Interface edits in an antibody Fv against a Fusobacterium DUF3139 domain-containing protein

Target, the DUF3139 domain-containing protein: MDKFKNYLKSFFLFWIIVTLSIGSYHYWKVNGRYHKPEWYRNYEILELNGRKYAIINYDKKSDKFLIVEAIIQDNELILDMKKRVFSDLINVPICHKKFKAVKAIK

Starting Fv: VH: QVQLVQSGAEVKKPGASVKVSCKAFGYDFTSSFLHWVRQAPGQGLEWVGWIHAGLDITNYAQKFQGRVTMTRDTSISTAYMELSRLRSDDTAVYYCARPRYGRFPQFIWGQGTMVTVSS VL: DIQMTQSPSSVSASVGDRVTIACRASESINSFLNWYQQRPGKAPQLLIYAASTLLSGVPSRFSGSGSGTDFTLTINSLQPEDFATYYCQQYKSERYTFGGGTKLEIK

Modelled complex:
């Protein structure tokens, strides 16, 4: 009888720990992992006279793109947020591959 | 309305330089590319280069590298194209042109500037 | 720079004819190609961008096709206003280049 009660206690404790661990991992994944800056995402790029620019946003009212100078290392972007300009991109070839920004210089 | 107004015709001798101006009206000069295209009499179109007034960056056709300089003065919304060491085959009409804003990439052209290079 | 070769250099045709103009790039330009029409004494006008997309207001008798290095402009059922010079132009490179032009003349 006492061994059976101990097995039941161990069984429920095990599943409580598993449930809390899964819940903590899920909570961390949803809340802790995704508290990243707005710039931490994938961007299309273009190149102008040897300099690379990431297309950050599109302003619908002015029909212009916000572009930011960037450095590409190992398919990842370092954004120079000080060097940003609104521009039309008519007849400008854009690289369709998106690159993840991992750092922003302010 | 959007408009590009160029400087007047010029006659130059071989070896001289010419500087053509293009004043922009009716749009945000600093947010657009401005292209320079030339056409010799009876000949085809030839792209010379572009300048982005906001980024102050340029790109030139290989043929003109080392002879052309494109600049701008954003305070008066004016772009310039200077071509040095002129020769007779530089005789052409020089156009500035910009993309029209909107869904359709039609260009707006300046009226052209005739540059004649003769002895 | 990417070389653009147009052929033929001139075409004589009649109203109602179908005309095809070819443009070849020295290397792949994907679909980054414009087609322009220039009437005598006028500035060039864009007809087609991205190799095949007609600009709004361009008659449907104009069509563009191709990708990579070989491109065509086709005019179905020529009209009197279509007699002009046509240029292709690549924008794959930052250094644009035009084809040599094709003059379309009335027969």
């Amino acid at each position: 009888m006492d061994k059976f009660k101990n097995y039941l206690k161990s069984f429920f404790l095990f599943w409580i720990i598993v449930t809390l661990s899964i819940g903590s991992y899920h909570y961390w994944k949803v809340n802790g992992r995704y508290h990243k800056p707005e710039w931490y995402r994938n961007y299309e790029i273009l190149e102008l006279n040897g300099r690379k620019y990431a297309i950050i946003n599109y302003d619908k009212k002015s029909d212009k793109f916000l572009i930011v100078e960037a450095i590409i290392q190992d398919n990842e972007l370092i954004l120079d947020m000080k060097k940003r300009v609104f521009s039309d991109l008519i007849n400008v070839p854009i690289c369709h591959k998106k690159f993840k920004a991992v750092k922003a210089i302010k | 309305q959007v408009q590009l107004v160029q400087s007047g015709a010029e006659v130059k001798k071989p070896g001289a330089s010419v500087k053509v101006s293009c004043k922009a009206f009716g749009y945000d000069f600093t947010s657009s590319f401005l292209h320079w295209v030339r056409q010799a009499p009876g000949q085809g179109l030839e792209w010379v280069g572009w300048i982005h007034a906001g980024l102050d960056i340029t790109n030139y056709a290989q043929k003109f590298q080392g002879r052309v300089t494109m600049t701008r003065d954003t305070s008066i919304s004016t772009a310039y194209m200077e071509l040095s060491r002129l020769r007779s085959d530089d005789t052409a009409v020089y156009y500035c042109a910009r993309p029209r804003y909107g869904r359709f990439p039609q260009f707006i052209w300046g009226q052209g500037t005739m540059v004649t290079v003769s002895s | 720079d990417i070389q653009m070769t147009q052929s033929p250099s001139s075409v004589s045709a009649s109203v109602g004819d179908r005309v095809t103009i070819a443009c070849r790039a020295s290397e792949s330009i994907n679909s980054f190609l414009n087609w322009y029409q220039q009437r005598p004494g006028k500035a060039p006008q864009l007809l087609i961008y991205a190799a095949s997309t007609l600009l709004s207001g361009v008659p449907s008798r104009f069509s563009g096709s191709g990708s990579g290095t070989d491109f065509t402009l086709t005019i179905n059922s020529l009209q009197p206003e279509d007699f002009a010079t046509y240029y292709c132009q690549q924008y794959k490179s930052e250094r644009y280049t035009f084809g040599g032009g094709t003059k379309l003349e009335i027969k």

The site comprises target strand residues E47, L48, R51, Y53, Y58, D63, K64 and V85–S87, and loop residues N49, K60 and D88–N91. Antibody residues carry the prefix H: (heavy) or L: (light) and are numbered sequentially along each chain; target residues have no prefix. All structures and binding effects are computed, and none is an experimental measurement. Each design is compared with the parent sequence, the best so far.

1. H:F33Y and L:E94M alter a CDR-H1 ring lying against L48 and V92, and a CDR-L3 glutamate that sits near E47, contacts L48 and hydrogen-bonds to the N49 backbone. The pair is predicted to destabilize the complex and is dropped. No reliable pose emerges; losing the hydrogen bond may outweigh any relief of repulsion from E47.

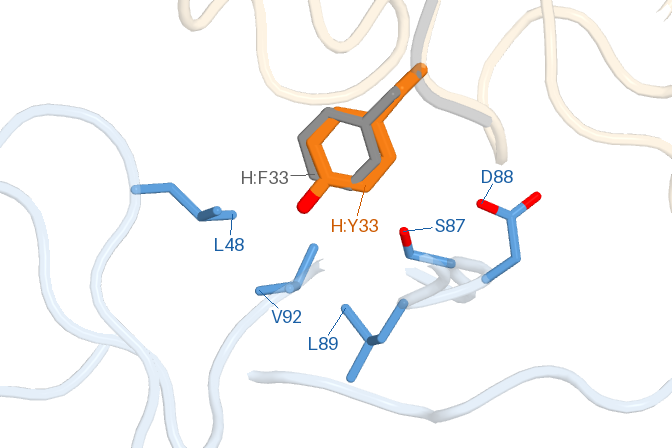
H:F33Y beside L48, D88 and V92, with the old side chain gray, the new one orange and target residues blue. Each close-up shows one of several predicted models, with close polar atoms joined by dashes; the text follows the consensus of the predictions, so the two can differ.

2. H:F107Q replaces a CDR-H3 phenylalanine that grazes N91. Predicted stability is about the same, and the parent sequence stands. The glutamine makes no lasting contact. H:L55 reaches I67, perhaps offsetting contacts lost elsewhere with I90, N91 and P93.

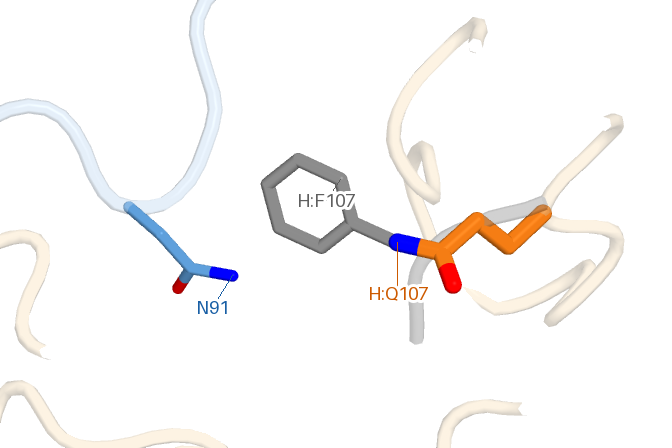
H:F107Q beside target N91.

3. H:R100K exchanges basic residues at a CDR-H3 position that only brushes I90. The edit is predicted to stabilize the complex and is kept. The lysine has no steady partner, but H:P99 meets D88 and H:R103 meets Y58. Meanwhile, H:R98 approaches the like-charged K64, and H:S31 loses its hydrogen bond there. Any benefit seems indirect, through loop rearrangement.

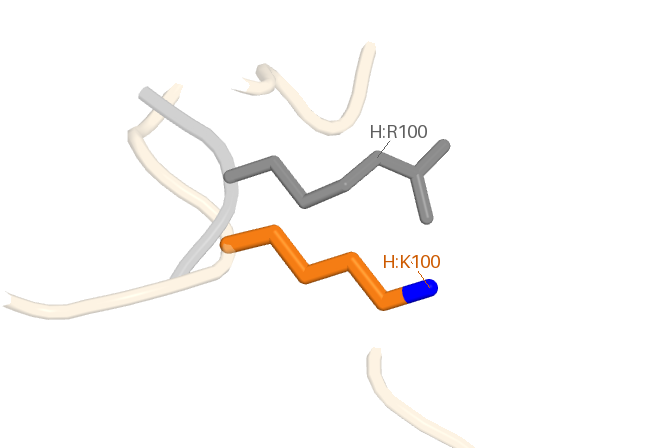
H:R100K, with no target residue near enough to draw.

4. H:T30I changes a residue at the fringe of V85 and F86, while H:F33N removes the ring from L48 and V92. Strong destabilization is predicted, and neither edit is retained. The binding geometry is uncertain. A polar amide may suit this hydrophobic patch poorly, although the two effects cannot be separated.

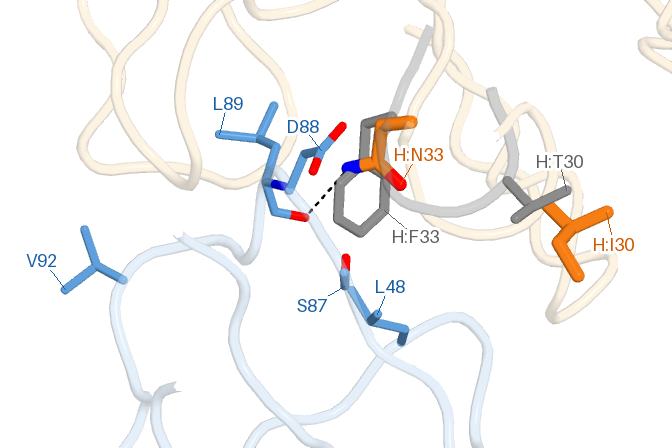
H:F33N and H:T30I, with target L48, S87, D88 and V92.

5. H:H52T replaces the CDR-H2 histidine that hydrogen-bonds to S87. This single edit is predicted to destabilize the complex greatly, so histidine stays. The Fv cannot be placed with confidence; threonine is probably too short to preserve the bond.

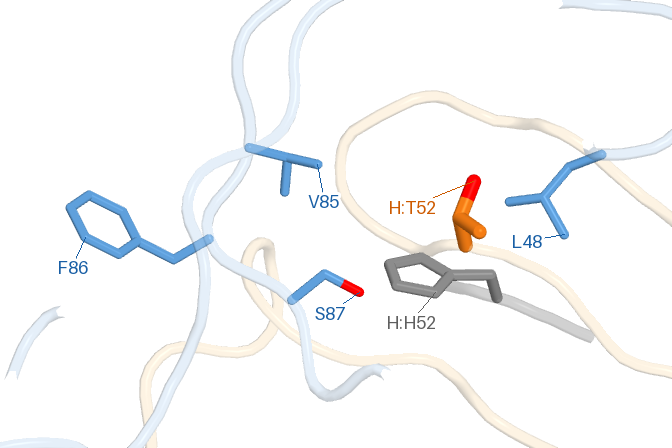
H:H52T near L48, V85, F86 and S87.

6. H:L55R and L:Y91R put arginines where leucine rests against Y53 and V85 and tyrosine against N91. Together they are predicted to destabilize the complex severely and are discarded. No dependable structure results. Either edit could bury a charge where an uncharged side chain fits.

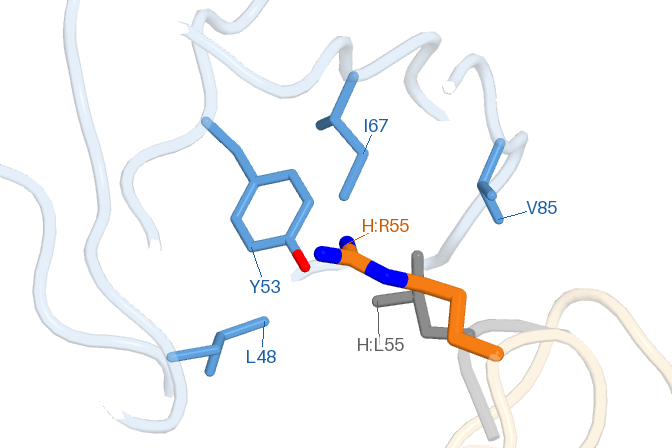
H:L55R laid onto the parent pose, among L48, Y53, I67 and V85.

7. H:Y101I alters a tyrosine skimming D63, D88 and I90, and L:N34L an asparagine hydrogen-bonded to N91. The complex is predicted to be about as stable as before, leaving the parent sequence in place. The isoleucine still skims D63 and I90, while the leucine loses N91. Among other shifts, the L:Y91 backbone bonds to N91, which may compensate.

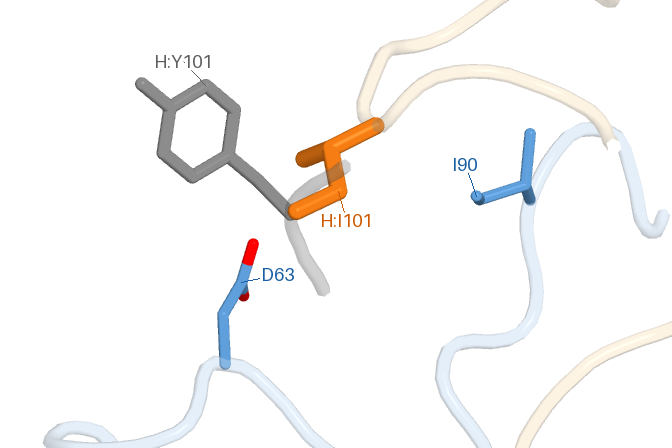
H:Y101I with target D63 and I90.

8. H:L55Y enlarges the leucine against Y53 and V85, and L:E94K reverses the charge of the glutamate touching L48 and bonded to the N49 backbone. The predicted result is a large destabilization, and both are set aside. Without a trustworthy pose, crowding by tyrosine and loss of the glutamate's bond remain possible explanations.

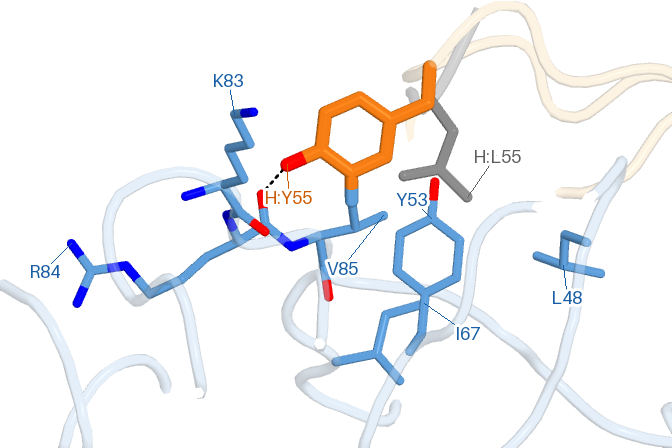
H:L55Y among L48, Y53, I67 and V85.

9. H:F33P removes the ring contacting L48 and V92, while H:I57L reshapes a CDR-H2 side chain also touching L48. This design is predicted to stabilize the complex and becomes the parent sequence. Proline only grazes S87–I90, whereas leucine contacts both L48 and Y53. H:H52 also meets I90, and H:G102 forms a backbone-to-backbone hydrogen bond with L89. These gains plausibly outweigh the missing ring, though neither edit can be credited alone.

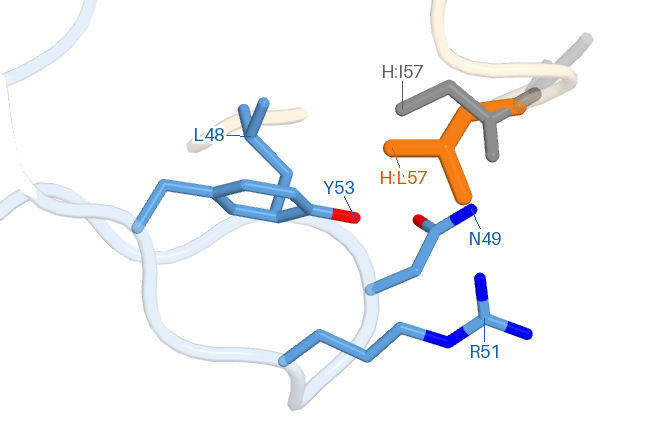
H:I57L beside L48, N49, R51 and Y53.

10. H:P33F restores phenylalanine where proline grazes S87–I90, and H:P99Q replaces a CDR-H3 proline lying against D88. Stabilization is predicted, and both carry forward. The ring contacts L48, L89 and I90. The glutamine has no persistent partner, but H:K100 now touches D88 and forms a salt bridge with D63, whose backbone partner switches from H:G102 to H:R103. Fuller hydrophobic packing and a less constrained loop may both contribute.

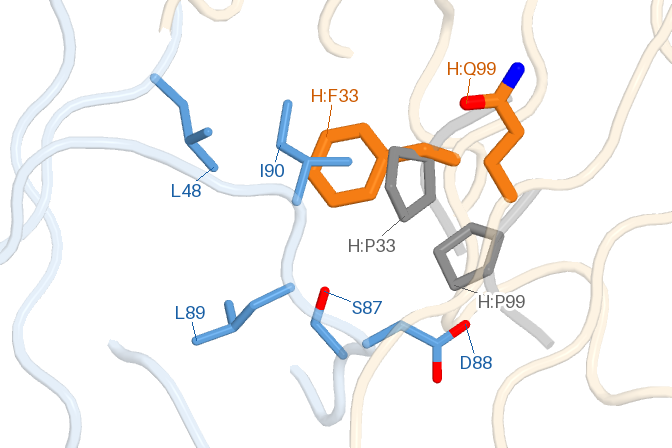
H:P33F and H:P99Q, with target L48 and S87–I90.

11. L:K92N changes a CDR-L3 lysine whose backbone hydrogen-bonds to N91. It is predicted to destabilize the complex and is not kept. The asparagine loses that bond and merely brushes V92 and P93, suggesting that the side chain influences where the backbone sits.

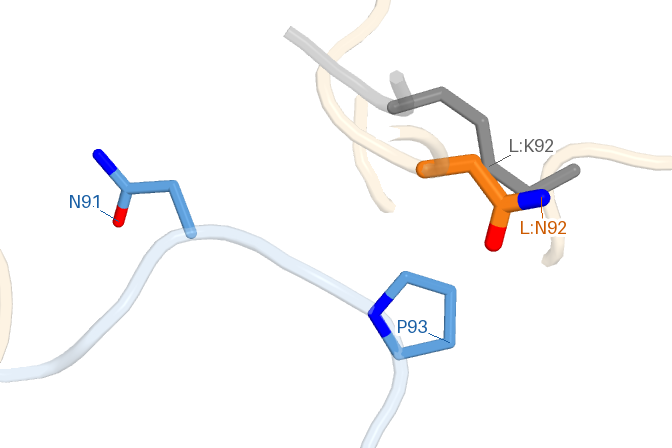
L:K92N near N91 and P93.

12. H:L57N substitutes a polar amide for the leucine against L48 and R51. The edit is predicted to stabilize the complex and enters the parent sequence. Asparagine keeps both contacts and adds hydrogen bonds to Y53 and the L48 backbone. The backbones of H:L55 and H:D56 now bond to R51, and that of H:S31 to S87. Similar in size to leucine, asparagine apparently fills the same space while satisfying nearby polar groups.

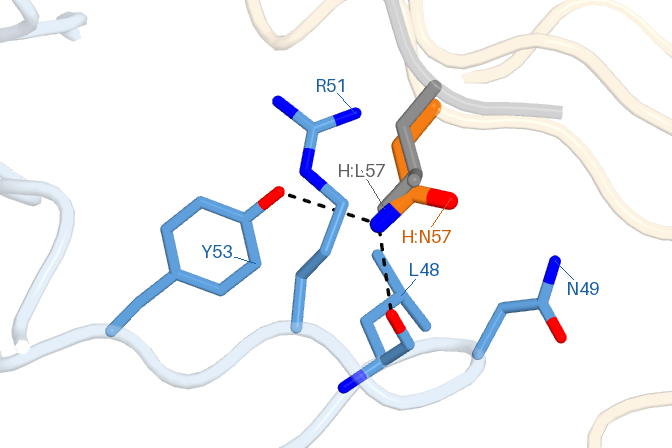
H:L57N with L48, N49, R51 and Y53, the old binder laid onto the new pose.

13. L:T53S removes a methyl group from a CDR-L2 residue without consistent target contact. Predicted stability is essentially unchanged, and threonine is retained. Serine likewise finds no partner, as expected for a peripheral position.

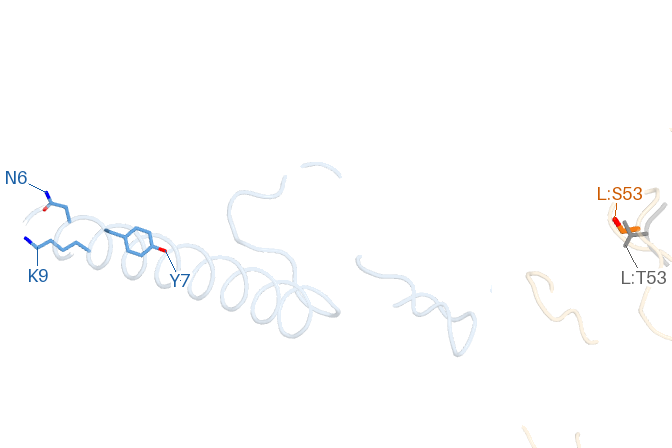
L:T53S with target N6, Y7 and K9.

14. H:N57Q lengthens the amide side chain that contacts R51 and bonds to Y53 and the L48 backbone. The added methylene is predicted to destabilize the complex strongly, so asparagine remains. Glutamine keeps only the Y53 bond, and the backbone bonds gained in design 12 disappear. The fit evidently depends on length as well as polarity.

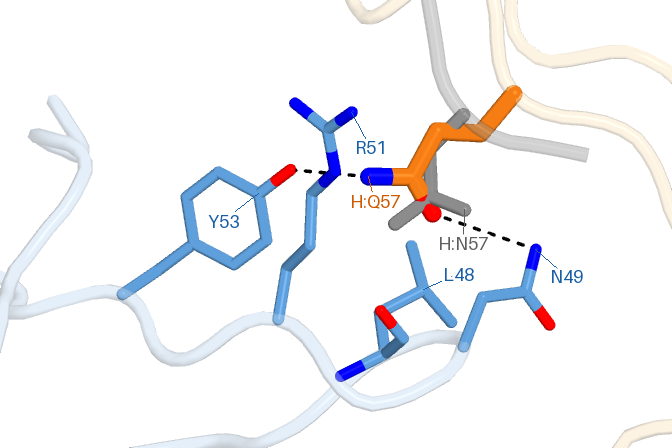
H:N57Q beside L48, N49, R51 and Y53.

15. H:F33V shrinks the side chain against L48 and I90, while L:L55Y changes a CDR-L2 residue with no regular target partner. The combination is predicted to destabilize the complex and is dropped. Neither new residue engages the target, and the pose shifts. Contacts from H:N59, L:F32 and L:E94 are lost, while H:H52 gains I90 and H:Y101 gains N91. Valine may leave a gap that, unlike in design 9, is insufficiently compensated, but its effect is not isolated.

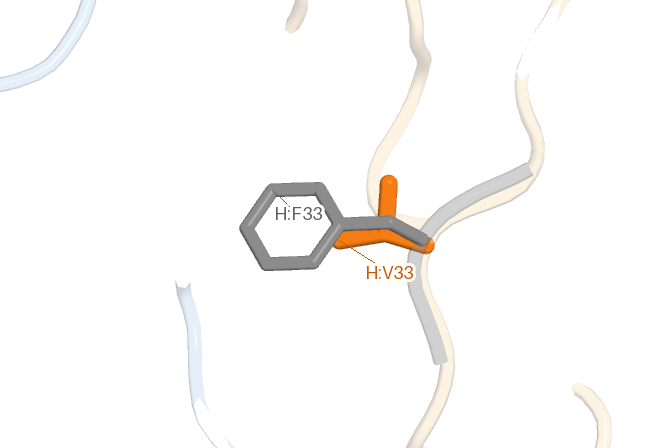
H:F33V, the old binder laid onto the new pose, with no target residue near enough to draw.

16. L:Y49L replaces a framework tyrosine lacking sustained target contact. It is predicted to leave stability much the same and is not adopted. Leucine reaches V30, outside the main site, while L:F32 loses N91; the two changes may cancel.

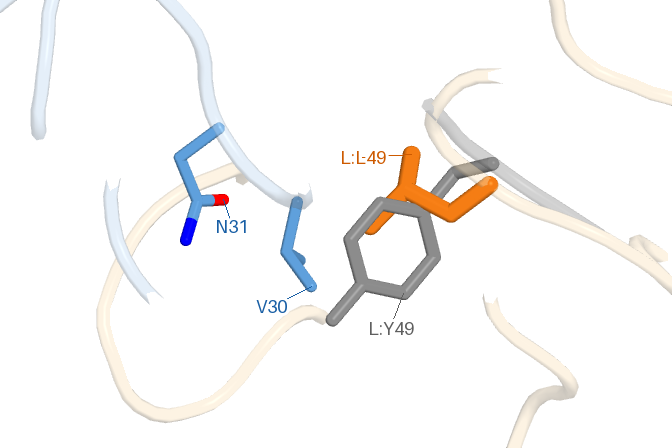
L:Y49L near V30 and N31, the old binder laid onto the new pose.

Design 12 is the best overall. It differs from the starting Fv by H:I57N, H:P99Q and H:R100K, and is predicted to form a far more stable complex, with a confidently modelled interface.

Final Fv: VH: QVQLVQSGAEVKKPGASVKVSCKAFGYDFTSSFLHWVRQAPGQGLEWVGWIHAGLDNTNYAQKFQGRVTMTRDTSISTAYMELSRLRSDDTAVYYCARQKYGRFPQFIWGQGTMVTVSS VL: DIQMTQSPSSVSASVGDRVTIACRASESINSFLNWYQQRPGKAPQLLIYAASTLLSGVPSRFSGSGSGTDFTLTINSLQPEDFATYYCQQYKSERYTFGGGTKLEIK

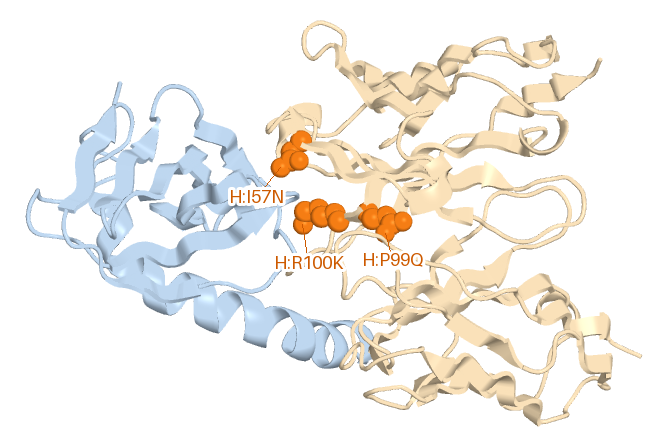
The final complex, with the target pale blue, the binder pale orange and side chains differing from the start as orange spheres.

The predictions favor an interface carried mainly by the heavy chain. In CDR-H2, they prefer a short amide at H:57 for Y53 and the L48 backbone, histidine at H:52 for S87, and leucine at H:55 against Y53 and V85. Phenylalanine at H:33 covers L48 and I90, although proline is tolerated alongside H:I57L. The acidic D63 and D88 pair with basic H:K100 and H:R98, in a loop with glutamine at H:99. The light chain contributes aromatic contacts with N91 through L:F32 and L:Y91, and a hydrogen bond between L:E94 and the N49 backbone.

The predictions disfavor glutamine at H:57, threonine at H:52 and asparagine at L:92. On the weaker evidence of paired edits, they also argue against tyrosine, asparagine or valine at H:33, bulky or charged residues at H:55, arginine at L:91, and methionine or lysine at L:94.